Interviewer: One helical arginine on our target, a cytoplasmic protein from Bacilli, meets both backbone and side chains of a 75-residue minibinder.

The target sequence is MNNNDRLLRLRYAIDLKDRDLIKAFELGGVPLTKEEARAVLTKVQDKHEEDAEKNVYEKALNNQVFDAFLNGLILLARGPQKEKPAGTAVQPSKDIKNINIVLLKKLKIALSMTTEDILAIFAEVELYPSKGEIGAFLRKEGQRNFKPCGDKYMRNFLKGLGIYNRKK

The starting binder is GDSPESRAYYRELKRLMEENRRDQDNAGDSLRQLAAIVRELGSEDAVVDIFDENGDDEYDEEEIRFYVSWALEYQ

Folding the sequences together gives this model.
């Protein structure tokens, strides 16, 4: 799963409109034009349904740009628009190798979620991690034994988030 | 959490962080109060230490630093 897939799944899960998506990229310090925003959401033409794991997009999102978008999403969701960006409150993640941890962490902030909310979201897709497992996951050190479920776990979380939000 | 002072700071900091998490539109007063406690404690590290000493299981260090930094910048 690449970051474009993560973005598509996330925007569906939280019903993120194109205007708000573009605003989040802008607030994150990596502004996109309307054409570029379309490009990051557009799969390349020769999709013969050959490989959902290897979707290719007209414009790829690397981890740094996706992390910056998540910072913009936090600012969009949580704070008044300030003339000076709140760059010191939201910072580039120091370790972006595990982008799924970064995504879960920053969604917890952006959407004002508790650990109990995260557990309820996983329950929507019949996954039942312990509170301790979620806590360790968010602190980074628990990932040693949890690594193999990164993309599958995140895909299910985003699916569960969409179900959870529709029930509200 | 060993001292009464640490426990009292923890309870107030936790309450303010929960309020700031919930109240996205009207957080100004709780952000001001959080910033005041952070200044009294002297650093973001001191806040992290208070949460660790009291065994908090809801906020990791990066989350604590986010809410503390947000409160300081809001001023």
């Amino acid at each position: 799963m690449n970051n474009n897939d993560r973005l598509l799944r996330l925007r569906y899960a939280i019903d993120l409109k194109d205007r708000d998506l573009i605003k989040a990229f802008e607030l994150g310090g990596v502004p996109l034009t309307k054409e570029e925003a379309r490009a990051v959401l557009t799969k390349v033409q020769d999709k013969h349904e050959e490989d959902a794991e290897k979707n290719v997009y007209e414009k790829a999102l690397n981890n740094q740009v996706f992390d910056a978008f998540l910072n913009g999403l936090i600012l969009l969701a949580r704070g008044p628009q300030k003339e000076k960006p709140a760059g010191t409150a939201v910072q580039p993640s120091k370790d972006i190798k595990n982008i799924n941890i970064v995504l879960l962490k920053k969604l917890k902030i952006a959407l004002s979620m508790t650990t109990e909310d995260i557990l309820a979201i996983f329950a929507e897709v019949e996954l039942y991690p312990s509170k301790g497992e979620i806590g360790a996951f968010l602190r980074k050190e628990g990932q040693r034994n949890f690594k193999p479920c990164g993309d599958k776990y995140m895909r299910n979380f985003l699916k569960g988030l969409g179900i959870y939000n529709r029930k509200k | 959490g060993d001292s009464p002072e640490s426990r009292a700071y923890y309870r107030e900091l936790k309450r303010l962080m929960e309020e700031n998490r919930r109240d996205q539109d009207n957080a100004g007063d709780s952000l001001r109060q959080l910033a005041a406690i952070v200044r009294e404690l002297g650093s973001e590290d001191a806040v992290v230490d208070i949460f660790d000493e009291n065994g908090d299981d809801e906020y990791d260090e990066e989350e604590i630093r986010f809410y503390v930094s947000w409160a300081l910048e809001y001023q």

What kind of evidence are we discussing?

Designer: Every structure and binding effect here is computed, and none is an experimental measurement. Each trial is compared with the parent, the best design so far.

Interviewer: What does changing the binder's aspartate 60 to serine do?

Designer: It is predicted to be very harmful. Asp60, in a loop, forms a salt bridge with target Lys105, and the variant has no reliable binding pose. This parent may depend on that charge pair.

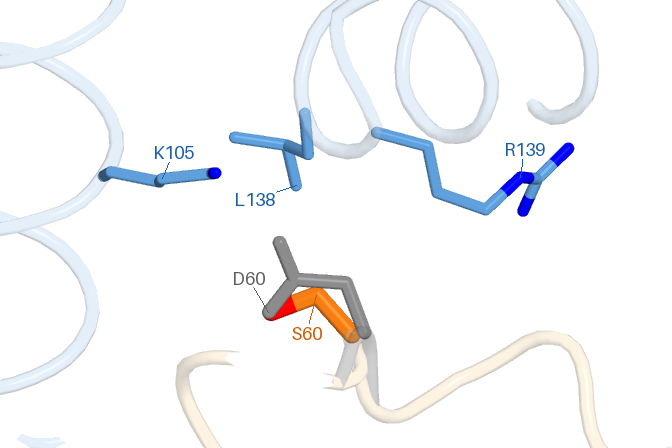
Aspartate 60 to serine, overlaid on the parent's pose, with the old side chain gray, the new one orange, and target Lys105, Leu138 and Arg139 blue. Only one of the repeated predictions is pictured each time, with dashes for its possible hydrogen bonds; only those that persist from model to model count as bonds in the text.

Interviewer: What about glutamine 24 to proline, aspartate 45 to glutamate and isoleucine 64 to proline?

Designer: Together they are predicted to be severely damaging, and the binder cannot be placed with confidence. Its loop residue Gln24 normally rests against target Arg78, while Asp45 and Ile64 make no steady contact. Proline could break helix 4 at position 64, but no substitution is isolated.

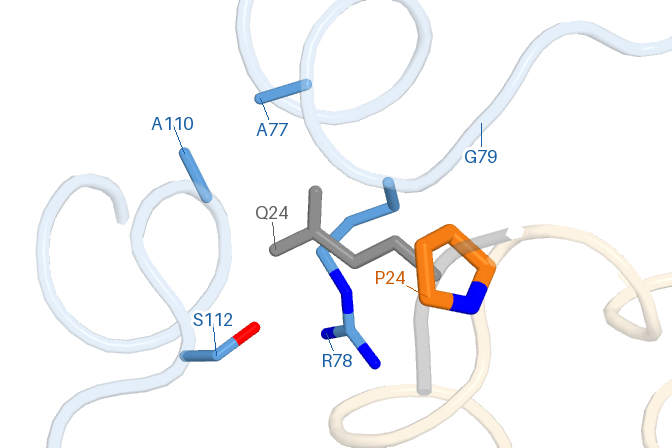
Glutamine 24 to proline, with target Ala77, Arg78, Gly79, Ala110 and Ser112.

Interviewer: And arginine 21 to tyrosine, glutamate 62 to arginine and tryptophan 70 to phenylalanine?

Designer: That variant is far less likely to bind, by the model, and has no dependable pose. In the parent, Arg21 touches target Arg78, Ser112 and Thr114, Glu62 pairs with target Lys105, and Trp70 covers target Leu75 and Gly79. Reversing the charge beside Lys105 is a plausible cause, though any of the three could contribute.

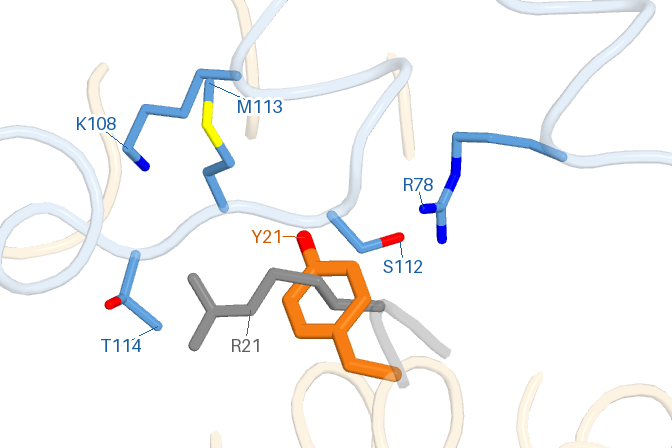
Arginine 21 to tyrosine, overlaid on the parent's pose near target Arg78, Ser112 and Thr114.

Interviewer: How does asparagine 20 to isoleucine fare?

Designer: It is predicted to be helpful and is carried forward. This helix 1 position gives up its backbone hydrogen bond to target Arg78, and the pose shifts. Binder Phe66 gains target Pro85, while binder Trp70 moves from target Leu75 and Gly79 to Glu83. Ile20 has no steady contact itself, so the benefit is probably indirect.

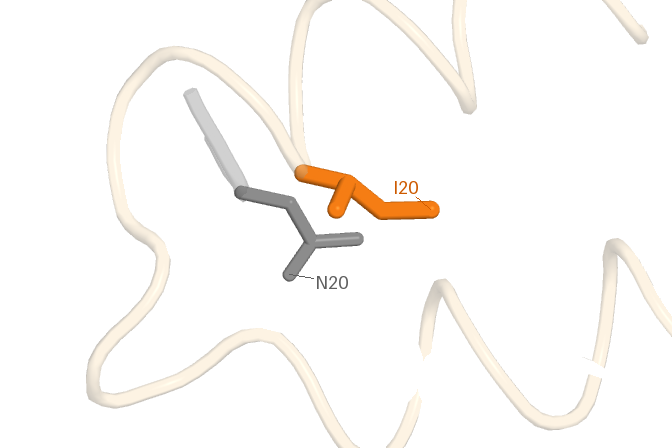
Asparagine 20 to isoleucine, with no target residue near enough to draw.

Interviewer: Serine 69 to phenylalanine?

Designer: The predicted effect is strongly negative. Ser69, on helix 4, lies against target Ala89, and the variant finds no convincing pose. A bulky ring may not fit there.

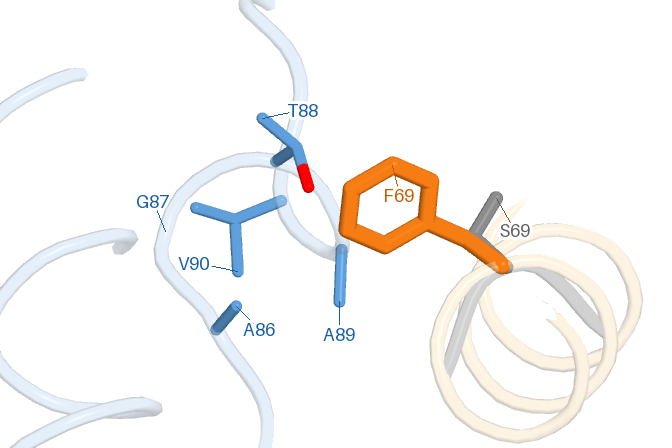
Serine 69 to phenylalanine, overlaid on the parent's pose beside target Ala86 through Val90.

Interviewer: What of aspartate 57 to serine, tyrosine 67 to arginine and serine 69 to threonine?

Designer: The set is predicted to destabilize the complex. Loop position 57 stops grazing target Thr115, Gly135 and Arg139. Position 67 trades a faint contact with target Arg78 for faint ones with Ile109 and Ser112, and Thr69 loses target Ala89. The pose shifts and binder Phe66 leaves target Pro85, but the blame cannot be divided.

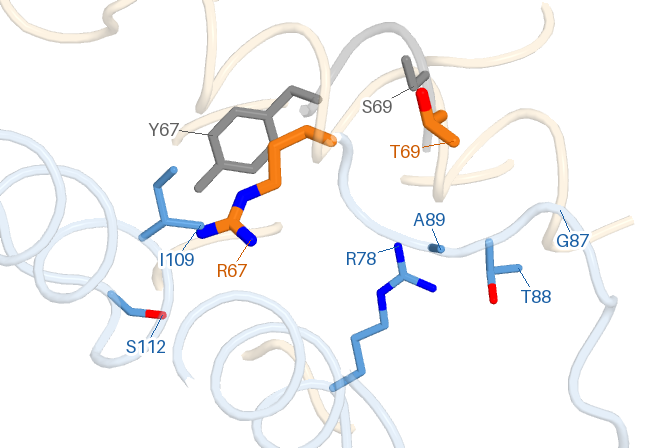
Serine 69 to threonine and tyrosine 67 to arginine, with target Arg78, Ala89, Ile109 and Ser112.

Interviewer: Glutamate 63 to isoleucine?

Designer: This is predicted to be highly damaging, leaving no credible pose. From helix 4, Glu63 lies against target Lys108 and Ile109 and forms a salt bridge with the lysine. Isoleucine offers nonpolar surface but no charge, which suggests the acid matters.

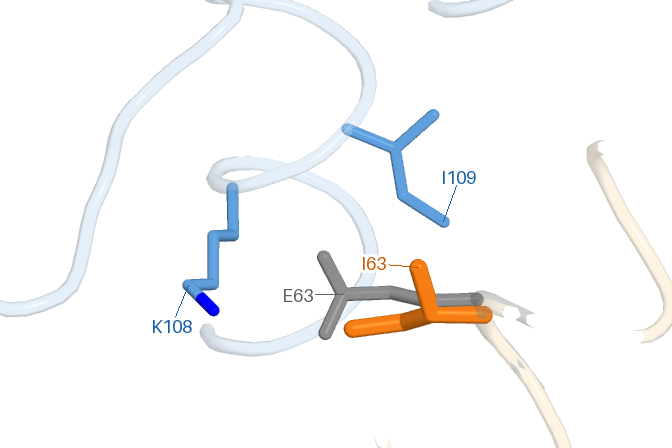
Glutamate 63 to isoleucine, with target Lys108 and Ile109.

Interviewer: Glutamate 61 to aspartate?

Designer: It is predicted to be highly advantageous and gives the new parent. Either acid only brushes target Lys140 from helix 4, so local contacts do not explain the gain. Elsewhere, binder Gln24 gains a hydrogen bond to target Arg78's backbone and binder Glu58 settles against target Thr114. Losses include binder Asp60's salt bridge with target Lys105.

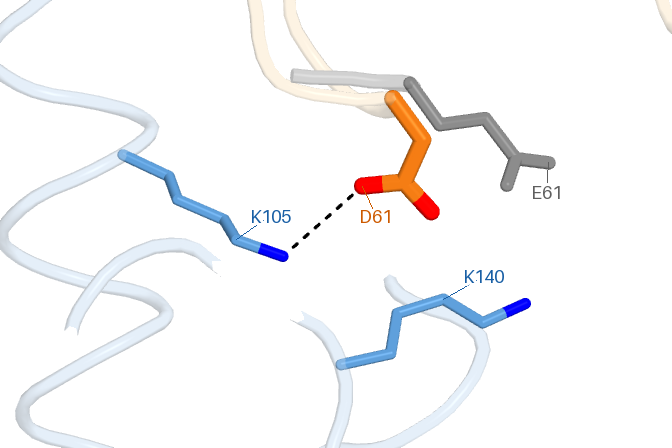
Glutamate 61 to aspartate, with target Lys105 and Lys140.

Interviewer: What does aspartate 60 to serine do in this parent?

Designer: It is predicted to be harmful, though less so than before, perhaps because Asp60 now has no salt bridge to lose. Both side chains sit against target Lys105 and Leu138. The binder gains salt bridges elsewhere, but its Gln24 and Tyr67 lose hydrogen bonds to target Arg78.

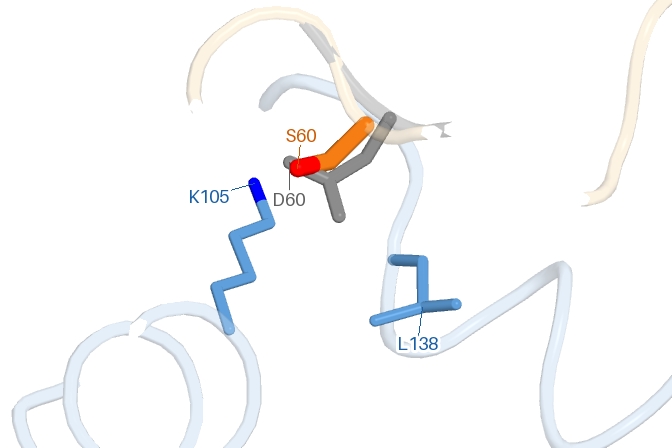
Aspartate 60 to serine, with target Lys105 and Leu138.

Interviewer: And aspartate 60 to serine with serine 69 to asparagine and glutamate 73 to serine?

Designer: The predicted effect is positive, and all three join the parent. Ser60 keeps target Lys105 and Leu138, Asn69 keeps target Ala89, and Ser73 only skims target Ala86 and Thr88, where glutamate leans on Thr88. Binder Glu62 gains a salt bridge with target Lys105. Since Ser60 alone is unfavorable, the benefit presumably involves position 69, position 73 or the combination.

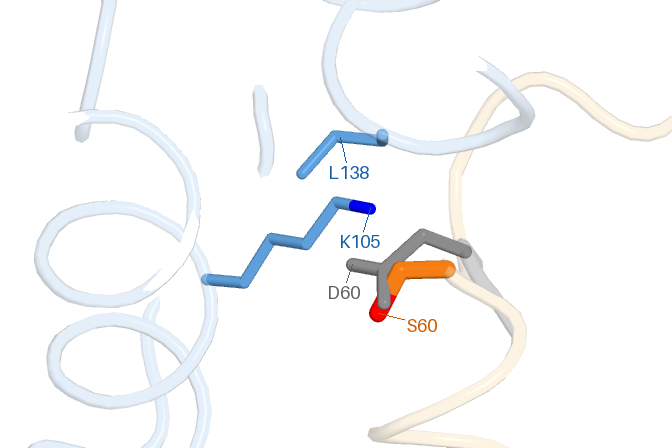
Aspartate 60 to serine in the triple variant, with target Lys105 and Leu138.

Interviewer: How about arginine 21 to leucine?

Designer: By the model, binding becomes much less likely. Despite sitting near the like charge of target Lys108, Arg21 reaches from helix 1 to target Ser112 and Thr114 and hydrogen bonds to the backbone of Met113. Leucine keeps only Ser112, and binder Gln24 loses contacts with target Arg78 and Gln81. Arginine's length and polar tip seem to outweigh the repulsion.

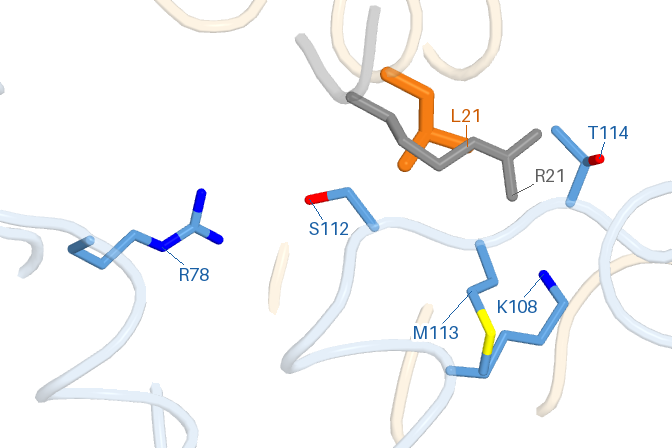
Arginine 21 to leucine, with target Arg78, Lys108, Ser112, Met113 and Thr114.

Interviewer: Aspartate 25 to glutamate?

Designer: It is predicted to be harmless, with no clear gain, so the parent stays. Asp25 hydrogen bonds to the backbone of target Lys82, whereas Glu25 uses its own backbone to bond with target Gln81. This loop appears to exchange one polar contact for a comparable one.

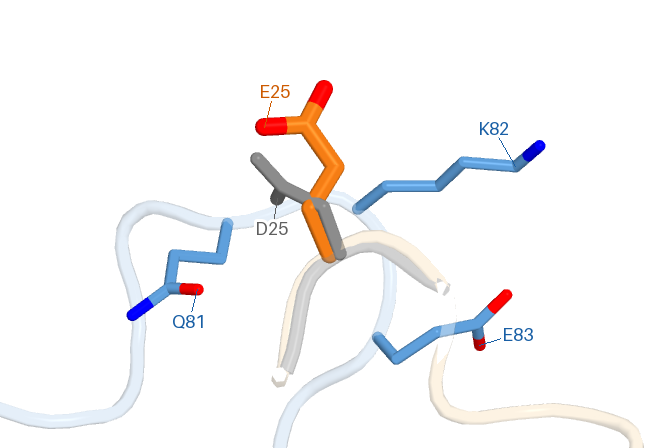
Aspartate 25 to glutamate, with target Gln81, Lys82 and Glu83.

Interviewer: Aspartate 56 to alanine?

Designer: That is predicted to destabilize the complex greatly. Neither loop residue touches the target steadily, so direct contacts give no explanation. The pose shifts, and binder Arg21 loses target Met113 and Thr114. Asp56 may help shape its loop.

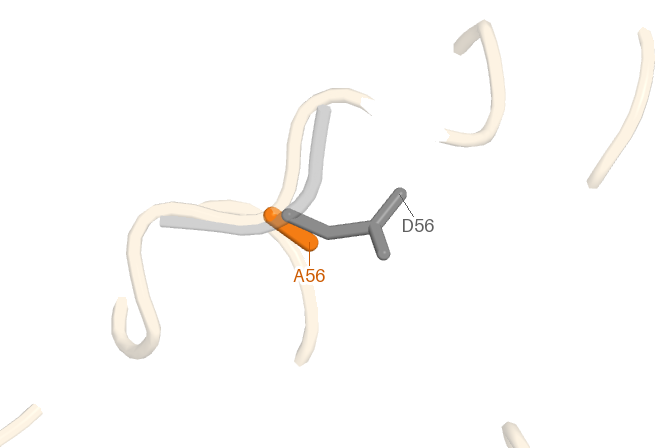
Aspartate 56 to alanine, with the parent overlaid on the new pose and no target residue near enough to draw.

Interviewer: Glutamate 58 to aspartate?

Designer: The substitution is predicted to be tolerated, about level with the parent, and is not kept. The shorter loop residue retains hydrogen bonds to target Lys108 and Thr115 but loses the Lys108 salt bridge and the bond to Thr115's backbone. Binder Asp57 may compensate by touching target Gly135 and pairing with Arg139.

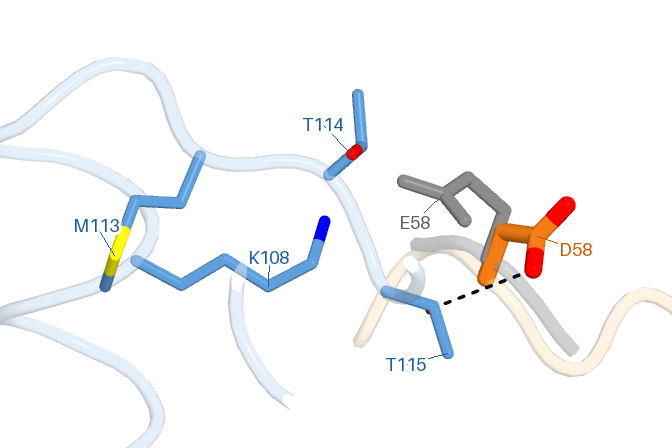
Glutamate 58 to aspartate, with target Lys108, Met113, Thr114 and Thr115.

Interviewer: What happens with phenylalanine 66 to histidine?

Designer: It is predicted to be very harmful. Phe66, on helix 4, nestles among target Ile74, Arg78, Pro85, Ala89, Val90 and Ile109. Histidine instead hydrogen bonds to target Gln81 and the Glu83 backbone in a different pose. Its polar ring probably suits that largely nonpolar pocket poorly.

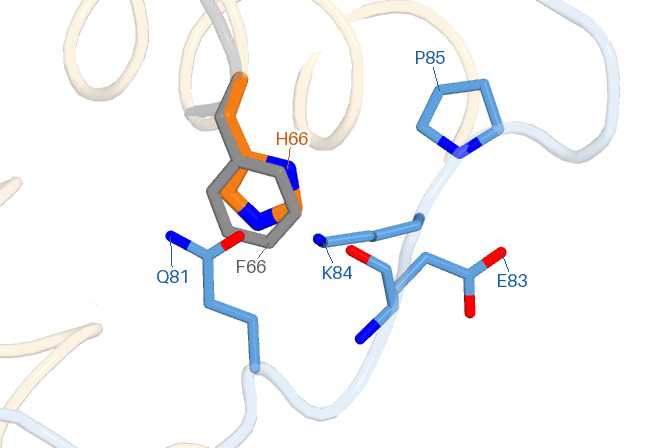
Phenylalanine 66 to histidine, with the parent overlaid on the new pose near target Gln81, Glu83, Lys84 and Pro85.

Interviewer: And phenylalanine 66 to isoleucine?

Designer: The predicted effect is sharply negative, with no trustworthy pose. Isoleucine is nonpolar too, so the pocket seems also to need phenylalanine's size and flat shape.

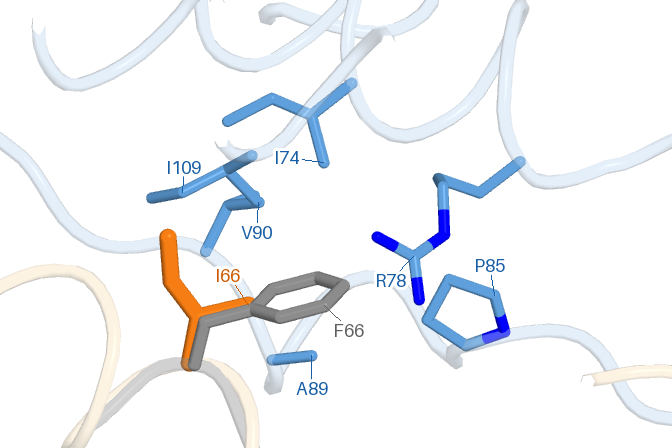
Phenylalanine 66 to isoleucine, overlaid on the parent's pose among target Ile74, Arg78, Pro85, Ala89, Val90 and Ile109.

Interviewer: Which design comes out best overall?

Designer: The one carrying Ile20, Ser60, Asp61, Asn69 and Ser73, which the model finds far more likely to bind than the start.

Its sequence is GDSPESRAYYRELKRLMEEIRRDQDNAGDSLRQLAAIVRELGSEDAVVDIFDENGDDEYSDEEIRFYVNWALSYQ

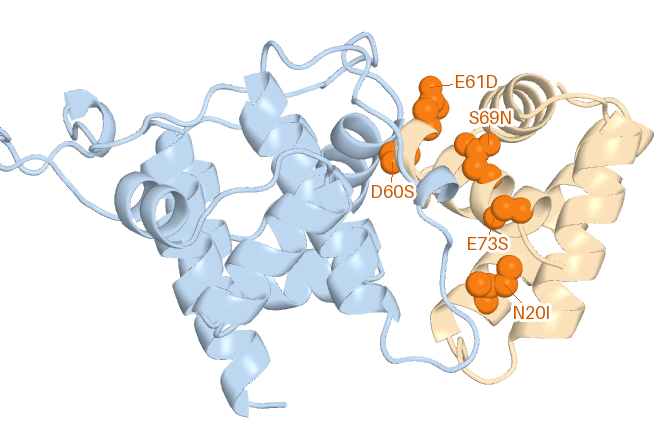
The whole final complex, with the target pale blue, the binder pale orange and side chains that differ from the start as orange spheres.

Interviewer: So what does this target want from a binder?

Designer: The predictions favor phenylalanine at 66 in the nonpolar pocket, with acids facing the target's lysines: Glu63 and an acid at 58 toward Lys108, Glu62 toward Lys105, and Asp52 and Asp61 toward Lys140. They also favor a long, polar Arg21 along target Ser112 to Thr114, and the best design has Gln24 and Tyr67 hydrogen bonding to target Arg78.

They argue against histidine or isoleucine at 66, a bulky ring at 69, and nonpolar replacements at 21 or 63. Position 60 depends on the surrounding sequence. Residues without steady target contact count too, as the predictions prefer isoleucine at 20 and aspartate at 56.